A nanobody against a PUA domain-containing protein

The surface this nanobody covers is a patch of helices, loops and short stretches of strand on a PUA domain-containing protein from the Methanomada group. It mixes hydrophobic side chains with charged and polar ones. All structures and binding effects described here are inferred by computation, and none has been measured.

Target sequence: MKIKKRYYLKKKKLKEVQEKLGDYAELIKPKSKVEIIETDLPDILLVDGEPLVMMLDDEPLPTVKGALKMDIKSSYVVVDMGAVKFVAKGADVMSPGIVDADPSIEEGNLVVIVEESHKKPLAVGRSLISGTEMIENREGKAVKSLHYIGDDIWNLEI

Starting nanobody: QVQLQESGGGSVQAGGSLKLSCAASGRTDDIVIMGWFRQAPGQDREFVATILLEVYPDYADSVKGRFTISRDNAKNTGYLQMNSLKPEDTAVYYCAARDSKYRGPPGEMNYWGQGTQVTVSS

The predicted pose of the binder on its target:
Amino acid sequence: MKIKKRYYLKKKKLKEVQEKLGDYAELIKPKSKVEIIETDLPDILLVDGEPLVMMLDDEPLPTVKGALKMDIKSSYVVVDMGAVKFVAKGADVMSPGIVDADPSIEEGNLVVIVEESHKKPLAVGRSLISGTEMIENREGKAVKSLHYIGDDIWNLEI
Amino acid sequence: QVQLQESGGGSVQAGGSLKLSCAASGRTDDIVIMGWFRQAPGQDREFVATILLEVYPDYADSVKGRFTISRDNAKNTGYLQMNSLKPEDTAVYYCAARDSKYRGPPGEMNYWGQGTQVTVSS
Repeated sequence: MKIKKRYYLKKKKLKEVQEKLGDYAELIKPKSKVEIIETDLPDILLVDGEPLVMMLDDEPLPTVKGALKMDIKSSYVVVDMGAVKFVAKGADVMSPGIVDADPSIEEGNLVVIVEESHKKPLAVGRSLISGTEMIENREGKAVKSLHYIGDDIWNLEI
Repeated sequence: QVQLQESGGGSVQAGGSLKLSCAASGRTDDIVIMGWFRQAPGQDREFVATILLEVYPDYADSVKGRFTISRDNAKNTGYLQMNSLKPEDTAVYYCAARDSKYRGPPGEMNYWGQGTQVTVSS
């Protein structure tokens, strides 16, 4: 990952990002200083110096570090302990590895993948099926991995 | 197929420090959790700390801020740094691990070491 520019986000753009983040907008407190790091991959938002949000095609989503700072109440996918090491290496999530999912998830939604023991975030991905199908299906791919613990975004040094 | 061997136990005065080590051998590539549990005489074994991968530690309330768990996957070794030790920390400390293929309840470990004695005197 190569850093190209770093600058503070203007109020208008910050408000647009917060609106698109929905429930995840709580990562950005009213007094937070938000910078954008432009990279050769997704652009990263630093919230008070921490890389908590990433931009994918102008769509903001939490990083795994961002998800770690939240109580995740929606758009969650819970994987069993057998899936943990594969998800932590960037593997897509298969339906048999899922033990619970937010039933409100629709195909194409952004989701946070957590492990079943303590609900710690492992990855962020895009759903390929509904949350109901994730629980009902016994085979097939359910989530495309976009970002995971141990990747270049996780290891970003500021 | 995983063997766990603890070391670093011993005696120390209250307020002192010890560092426990747990060397894992055998089929260690699949270990996803390493942890430490302890058992004092006449008591049930209790959770002390776990670490998921090398990333997410978790601690019993009684040890938060005093103990630090870590893991070095390259050396197949887990560690428990114990600071500000108290007499109530006296126990046999067990290293434990969970591999990715184990199908027991989410908090359950499937490999256990033999234990190492930690004694904290007043």

Numbering runs sequentially along each chain, without an antibody scheme. Every mutation is in the nanobody, and each candidate is built on and compared with the best design so far.

The first candidate, D29W in CDR1, is expected to reduce affinity. The aspartate only grazes target K85, and with tryptophan the model finds no reliable binding arrangement. Lost negative charge near a lysine, or added bulk, could be responsible. The starting design stays.

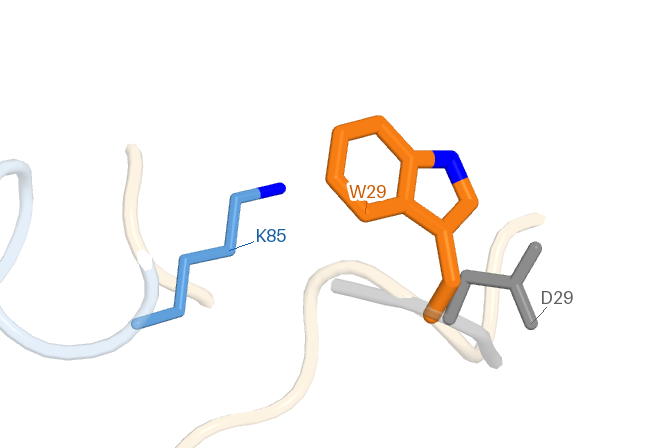
D29W near target K85, with the old side chain gray, the new one orange and target residues blue, as in all the close-ups. Here and below, any dashes link polar atoms that lie close in one sampled model; the text follows the consensus of the predictions, so the two can differ.

V55F, in CDR2, is superior by the score. Valine touches target W154, while phenylalanine also reaches I149 and G150, so the larger ring probably covers this nonpolar patch more fully. Elsewhere, binder D29 gains a backbone hydrogen bond to target K85 and binder V32 meets target M81, while binder R98 and P106 lose their contacts with target M81 and E116, respectively. V55F is carried forward.

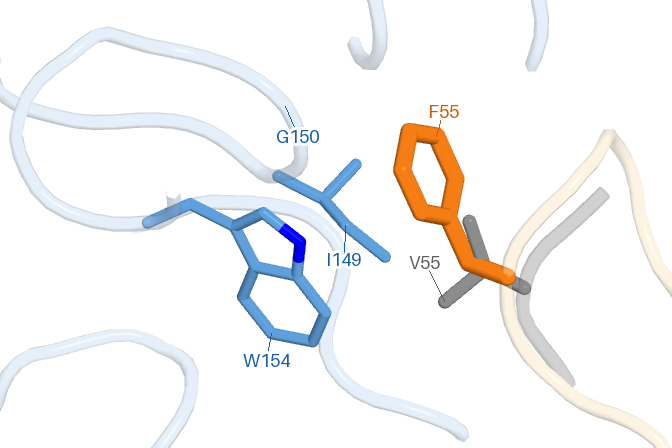
V55F with target I149, G150 and W154.

With S100V in CDR3, predicted affinity is lower. The serine's backbone hydrogen-bonds to the backbone of target G82, whereas valine rests against M81 and G82 without that bond. Its branched side chain may disturb the local backbone geometry. The mutation is dropped.

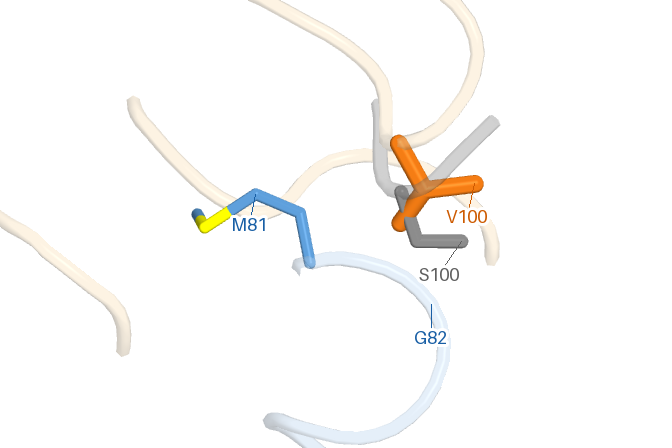
S100V with target M81 and G82.

Y56D+S100Y, spanning CDR2 and CDR3, is far inferior by the score. Binder Y56 had nestled among target L68, K120, P121 and I149 and hydrogen-bonded to the P121 backbone, while S100 had bonded to target G82. The mutant cannot be placed with confidence, and this pair alone does not show which mutation is responsible. Neither is kept.

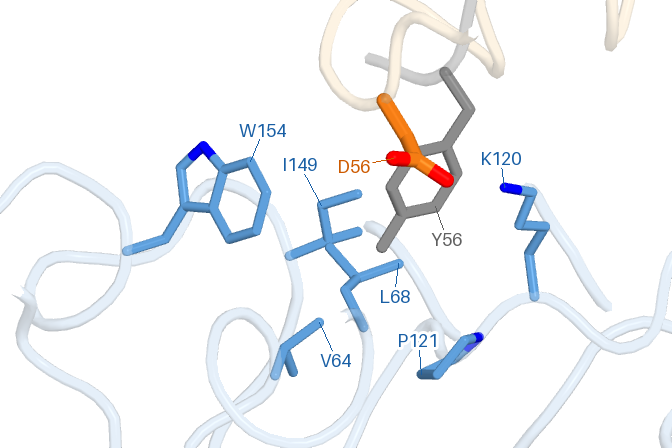
Y56D with target V64, L68, K120, P121, I149 and W154.

Y56D alone is expected to reduce affinity sharply. Again no dependable complex emerges, so this mutation is damaging even with S100 intact. Aspartate is short and charged, and probably can neither fill the tyrosine's largely hydrophobic site nor replace its bond to target P121. Tyrosine stays.

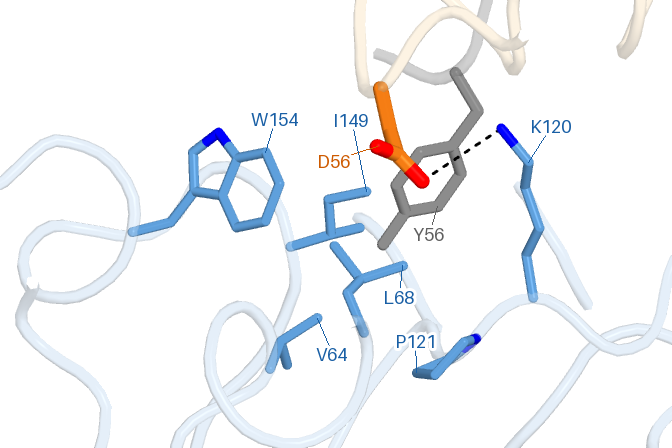
Y56D on its own, with target V64, L68, K120, P121, I149 and W154.

V32I, in CDR1, is expected to enhance affinity. Valine lies against target M81 and V84, and isoleucine against M81 only. Binder L53 picks up target A88, while the backbone bond from binder D29 to target K85 disappears. A slightly larger hydrophobic residue may settle the loop differently, but the contacts do not clearly explain the gain. V32I joins V55F in the best design so far.

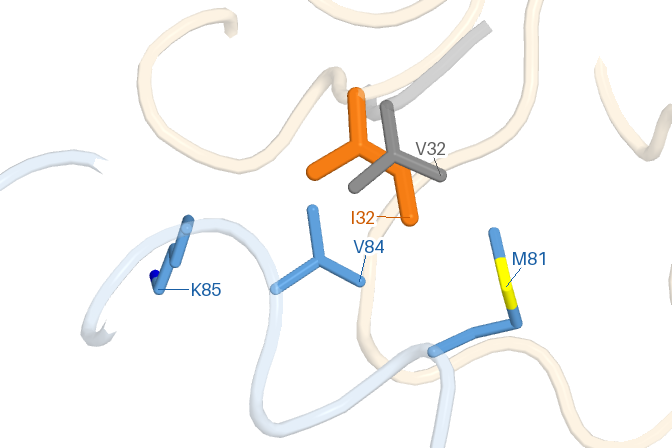
V32I with target M81, V84 and K85.

When Y56D is tried on this new background, predicted affinity is far lower. The tyrosine's packing and its bond to target P121 once more give way to an uncertain placement. Isoleucine at position 32 does not compensate, and the candidate is discarded.

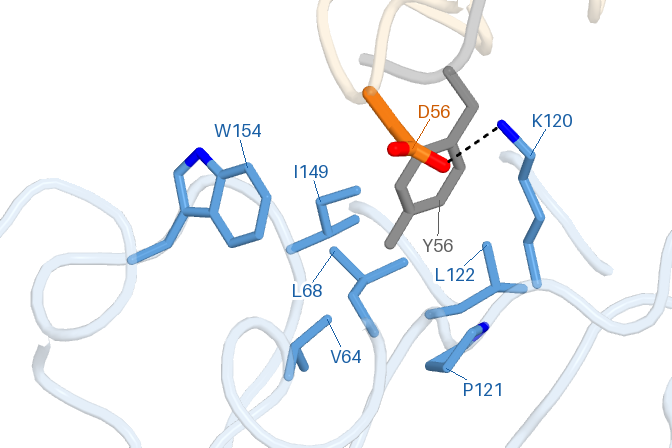
Y56D with target V64, L68, K120, P121, L122, I149 and W154.

The CDR2 pair L53V+Y56L is much inferior by the score. Shortening residue 53 keeps target A88 but gives up V84. Leucine at 56 retains target L68 and I149, yet loses K120, P121 and the hydrogen bond. Hydrophobic character alone may be insufficient at 56, although either mutation could contribute to the loss. Both are dropped.

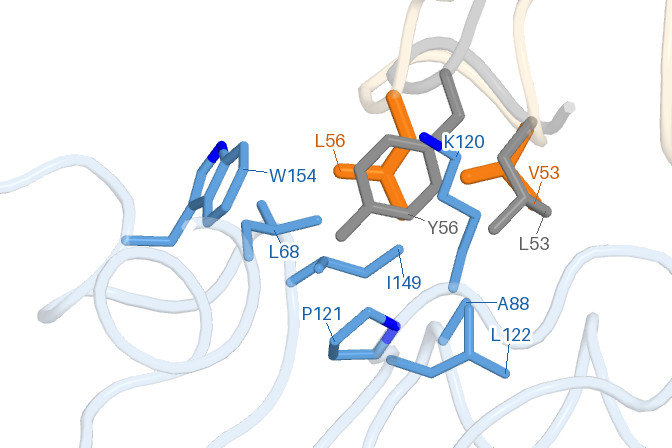
L53V+Y56L with target L68, A88, K120, P121, L122, I149 and W154.

F55A, also in CDR2, is expected to reduce affinity. Alanine still touches target I149 but cannot reach G150 or W154. Binder Y56 takes up contact with W154, apparently without making up the difference. Together with the earlier valine, this suggests that position 55 benefits from a broad nonpolar face, and phenylalanine stays.

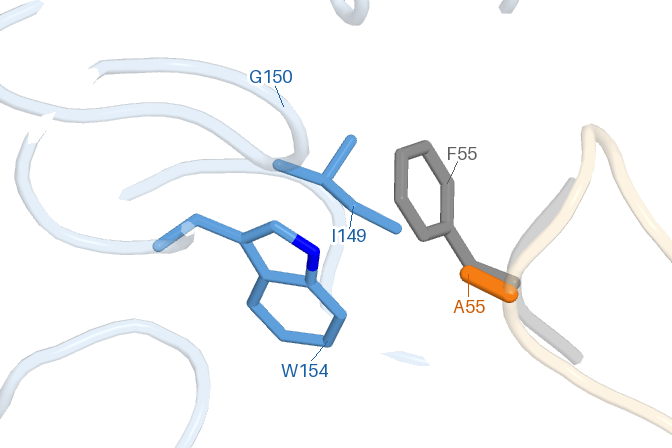
F55A with target I149, G150 and W154.

For I33F+R98Y, in CDR1 and CDR3, predicted affinity is higher. Both old side chains only brush target M81. Now F33 lies against M81, S117 and H118, and Y98 also presses on M81. Aromatic rings pack well against methionine's flexible, sulfur-containing side chain, which may explain the gain, though the pair does not apportion credit.

Around them, binder I32 gains target V84, Y56 gains W154 and S100 gains M81, while binder L53 loses target A88 and P106 loses S117. Both mutations are carried forward.

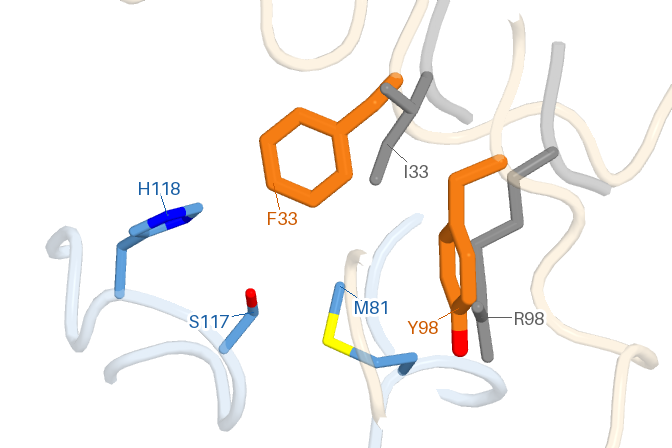
I33F+R98Y with target M81, S117 and H118.

D30S+F55Y, in CDR1 and CDR2, is expected to reduce affinity greatly. The nanobody binds in a different orientation in the model. The salt bridge from D30 to target K85 is gone, with serine merely skimming target N155, and Y55 holds no consistent contact where phenylalanine had covered I149, G150 and W154. The missing charge, the added hydroxyl or both could be the cause. Neither mutation is retained.

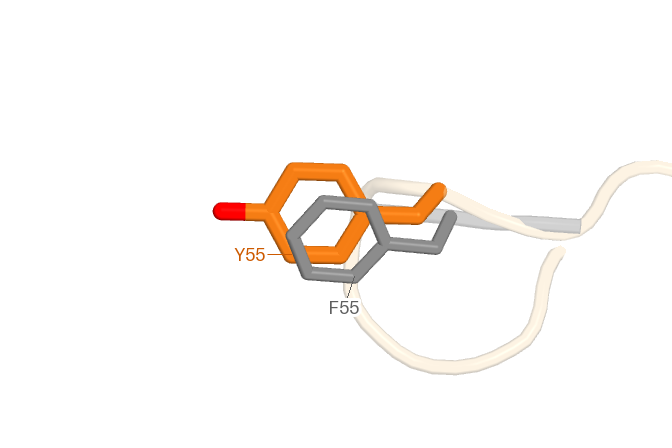
F55Y, with the old binder laid onto the new pose and no target residue near enough to draw.

E108R, in CDR3, leaves predicted affinity about the same. Neither glutamate nor arginine makes lasting contact with the target, which is probably why reversing the charge matters so little. The best design so far keeps E108.

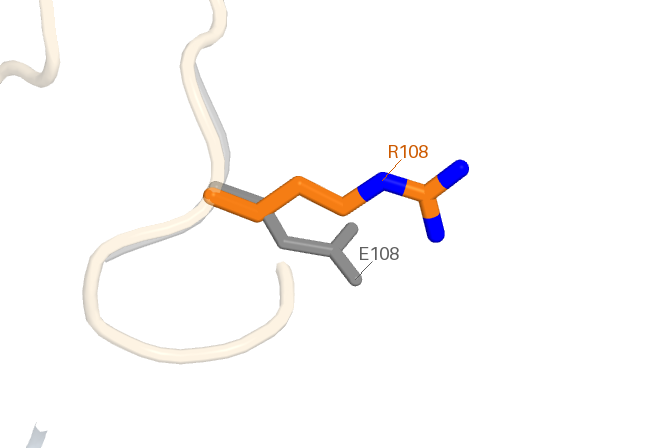
E108R, with no target residue close enough to be shown.

By the score, Y56F+Y98P, in CDR2 and CDR3, is far inferior. Phenylalanine keeps target L68, K120 and I149, but loses W154 and lacks the hydroxyl to bond with the P121 backbone. Proline at 98 leaves target M81 and may also constrain its own loop.

The nanobody shifts as well: its I32 meets target K85 and its L53 meets A88, while F33 parts from target S117, and S100 and P106 from M81. With both sites altered, the loss cannot be assigned to the hydroxyl alone. The candidate is set aside.

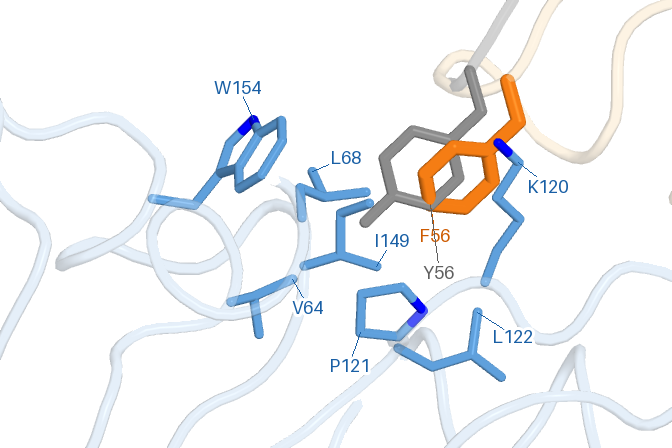
Y56F with target V64, L68, K120, P121, L122, I149 and W154.

Y98D+P106E, both in CDR3, has a much lower predicted affinity. Y98 had touched target M81, and P106 both M81 and E116, but neither acidic replacement stays in touch with the target. Carboxylates are poor partners for methionine, and target E116 may repel them. The individual effects are unresolved, and both mutations are dropped.

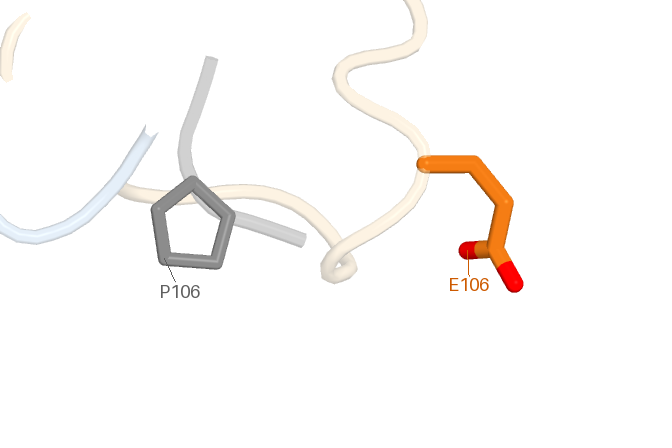
P106E, with the old binder overlaid on the new pose and no target residue within drawing range.

Y98R, which restores the original CDR3 arginine, is expected to reduce affinity. Arginine fails to hold target M81, binder F33 also loses M81, and binder P106 loses both M81 and E116. This reversal isolates a benefit of tyrosine when F33 is present, perhaps because it organizes its neighbours around the methionine. Y98 stays.

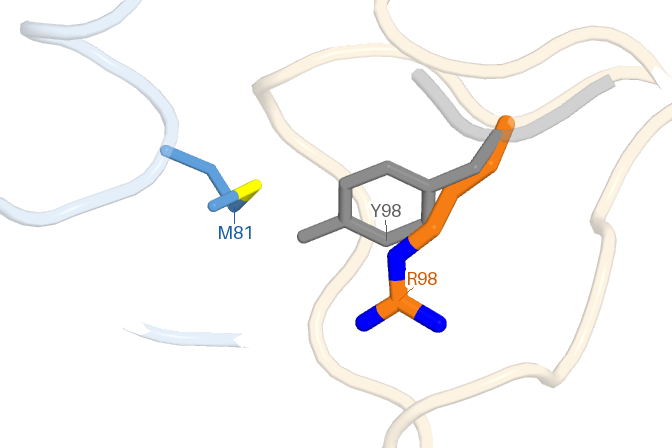
Y98R with target M81.

The best design overall is V32I+I33F+V55F+R98Y. It is far superior to the starting nanobody by the score, and its predicted interface carries moderate confidence.

Final nanobody: QVQLQESGGGSVQAGGSLKLSCAASGRTDDIIFMGWFRQAPGQDREFVATILLEFYPDYADSVKGRFTISRDNAKNTGYLQMNSLKPEDTAVYYCAAYDSKYRGPPGEMNYWGQGTQVTVSS

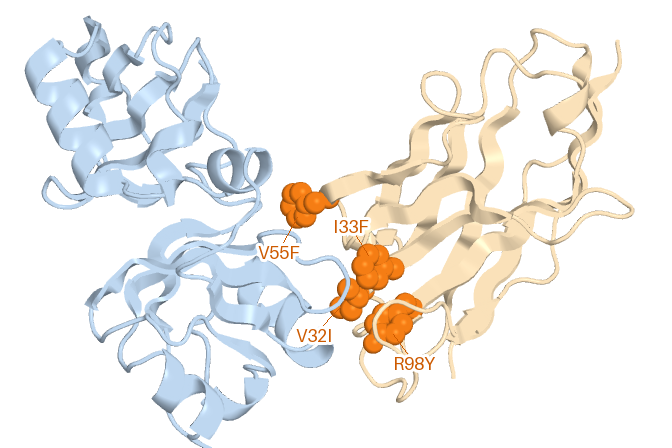
The whole final complex, with the target pale blue, the binder pale orange and the side chains that differ from the start as orange spheres.

The predictions favor a binder that brings aromatic side chains to two areas of this target. In CDR2, tyrosine at 56 sits among target L68, K120, I149 and W154 and bonds to the P121 backbone, while phenylalanine at 55 covers I149, G150 and W154. Around target M81, they favor tyrosine at 98 together with phenylalanine at 33, alongside serine at 100 and proline at 106. Isoleucine is preferred to valine at 32, beside target V84. The favored design also keeps binder L52 against target E115 and the salt bridge from binder D30 to target K85, though neither is tested alone.

The predictions argue most strongly against aspartate at 56, and also against small side chains at 55, arginine at 98, valine at 100 and tryptophan at 29. Other replacements at 56, tyrosine at 55, proline at 98 and acidic residues at 98 and 106 fare badly in pairs, so they warrant caution without being individually to blame. Reversing the charge at 108, which has no stable contact with the target, brings no predicted benefit.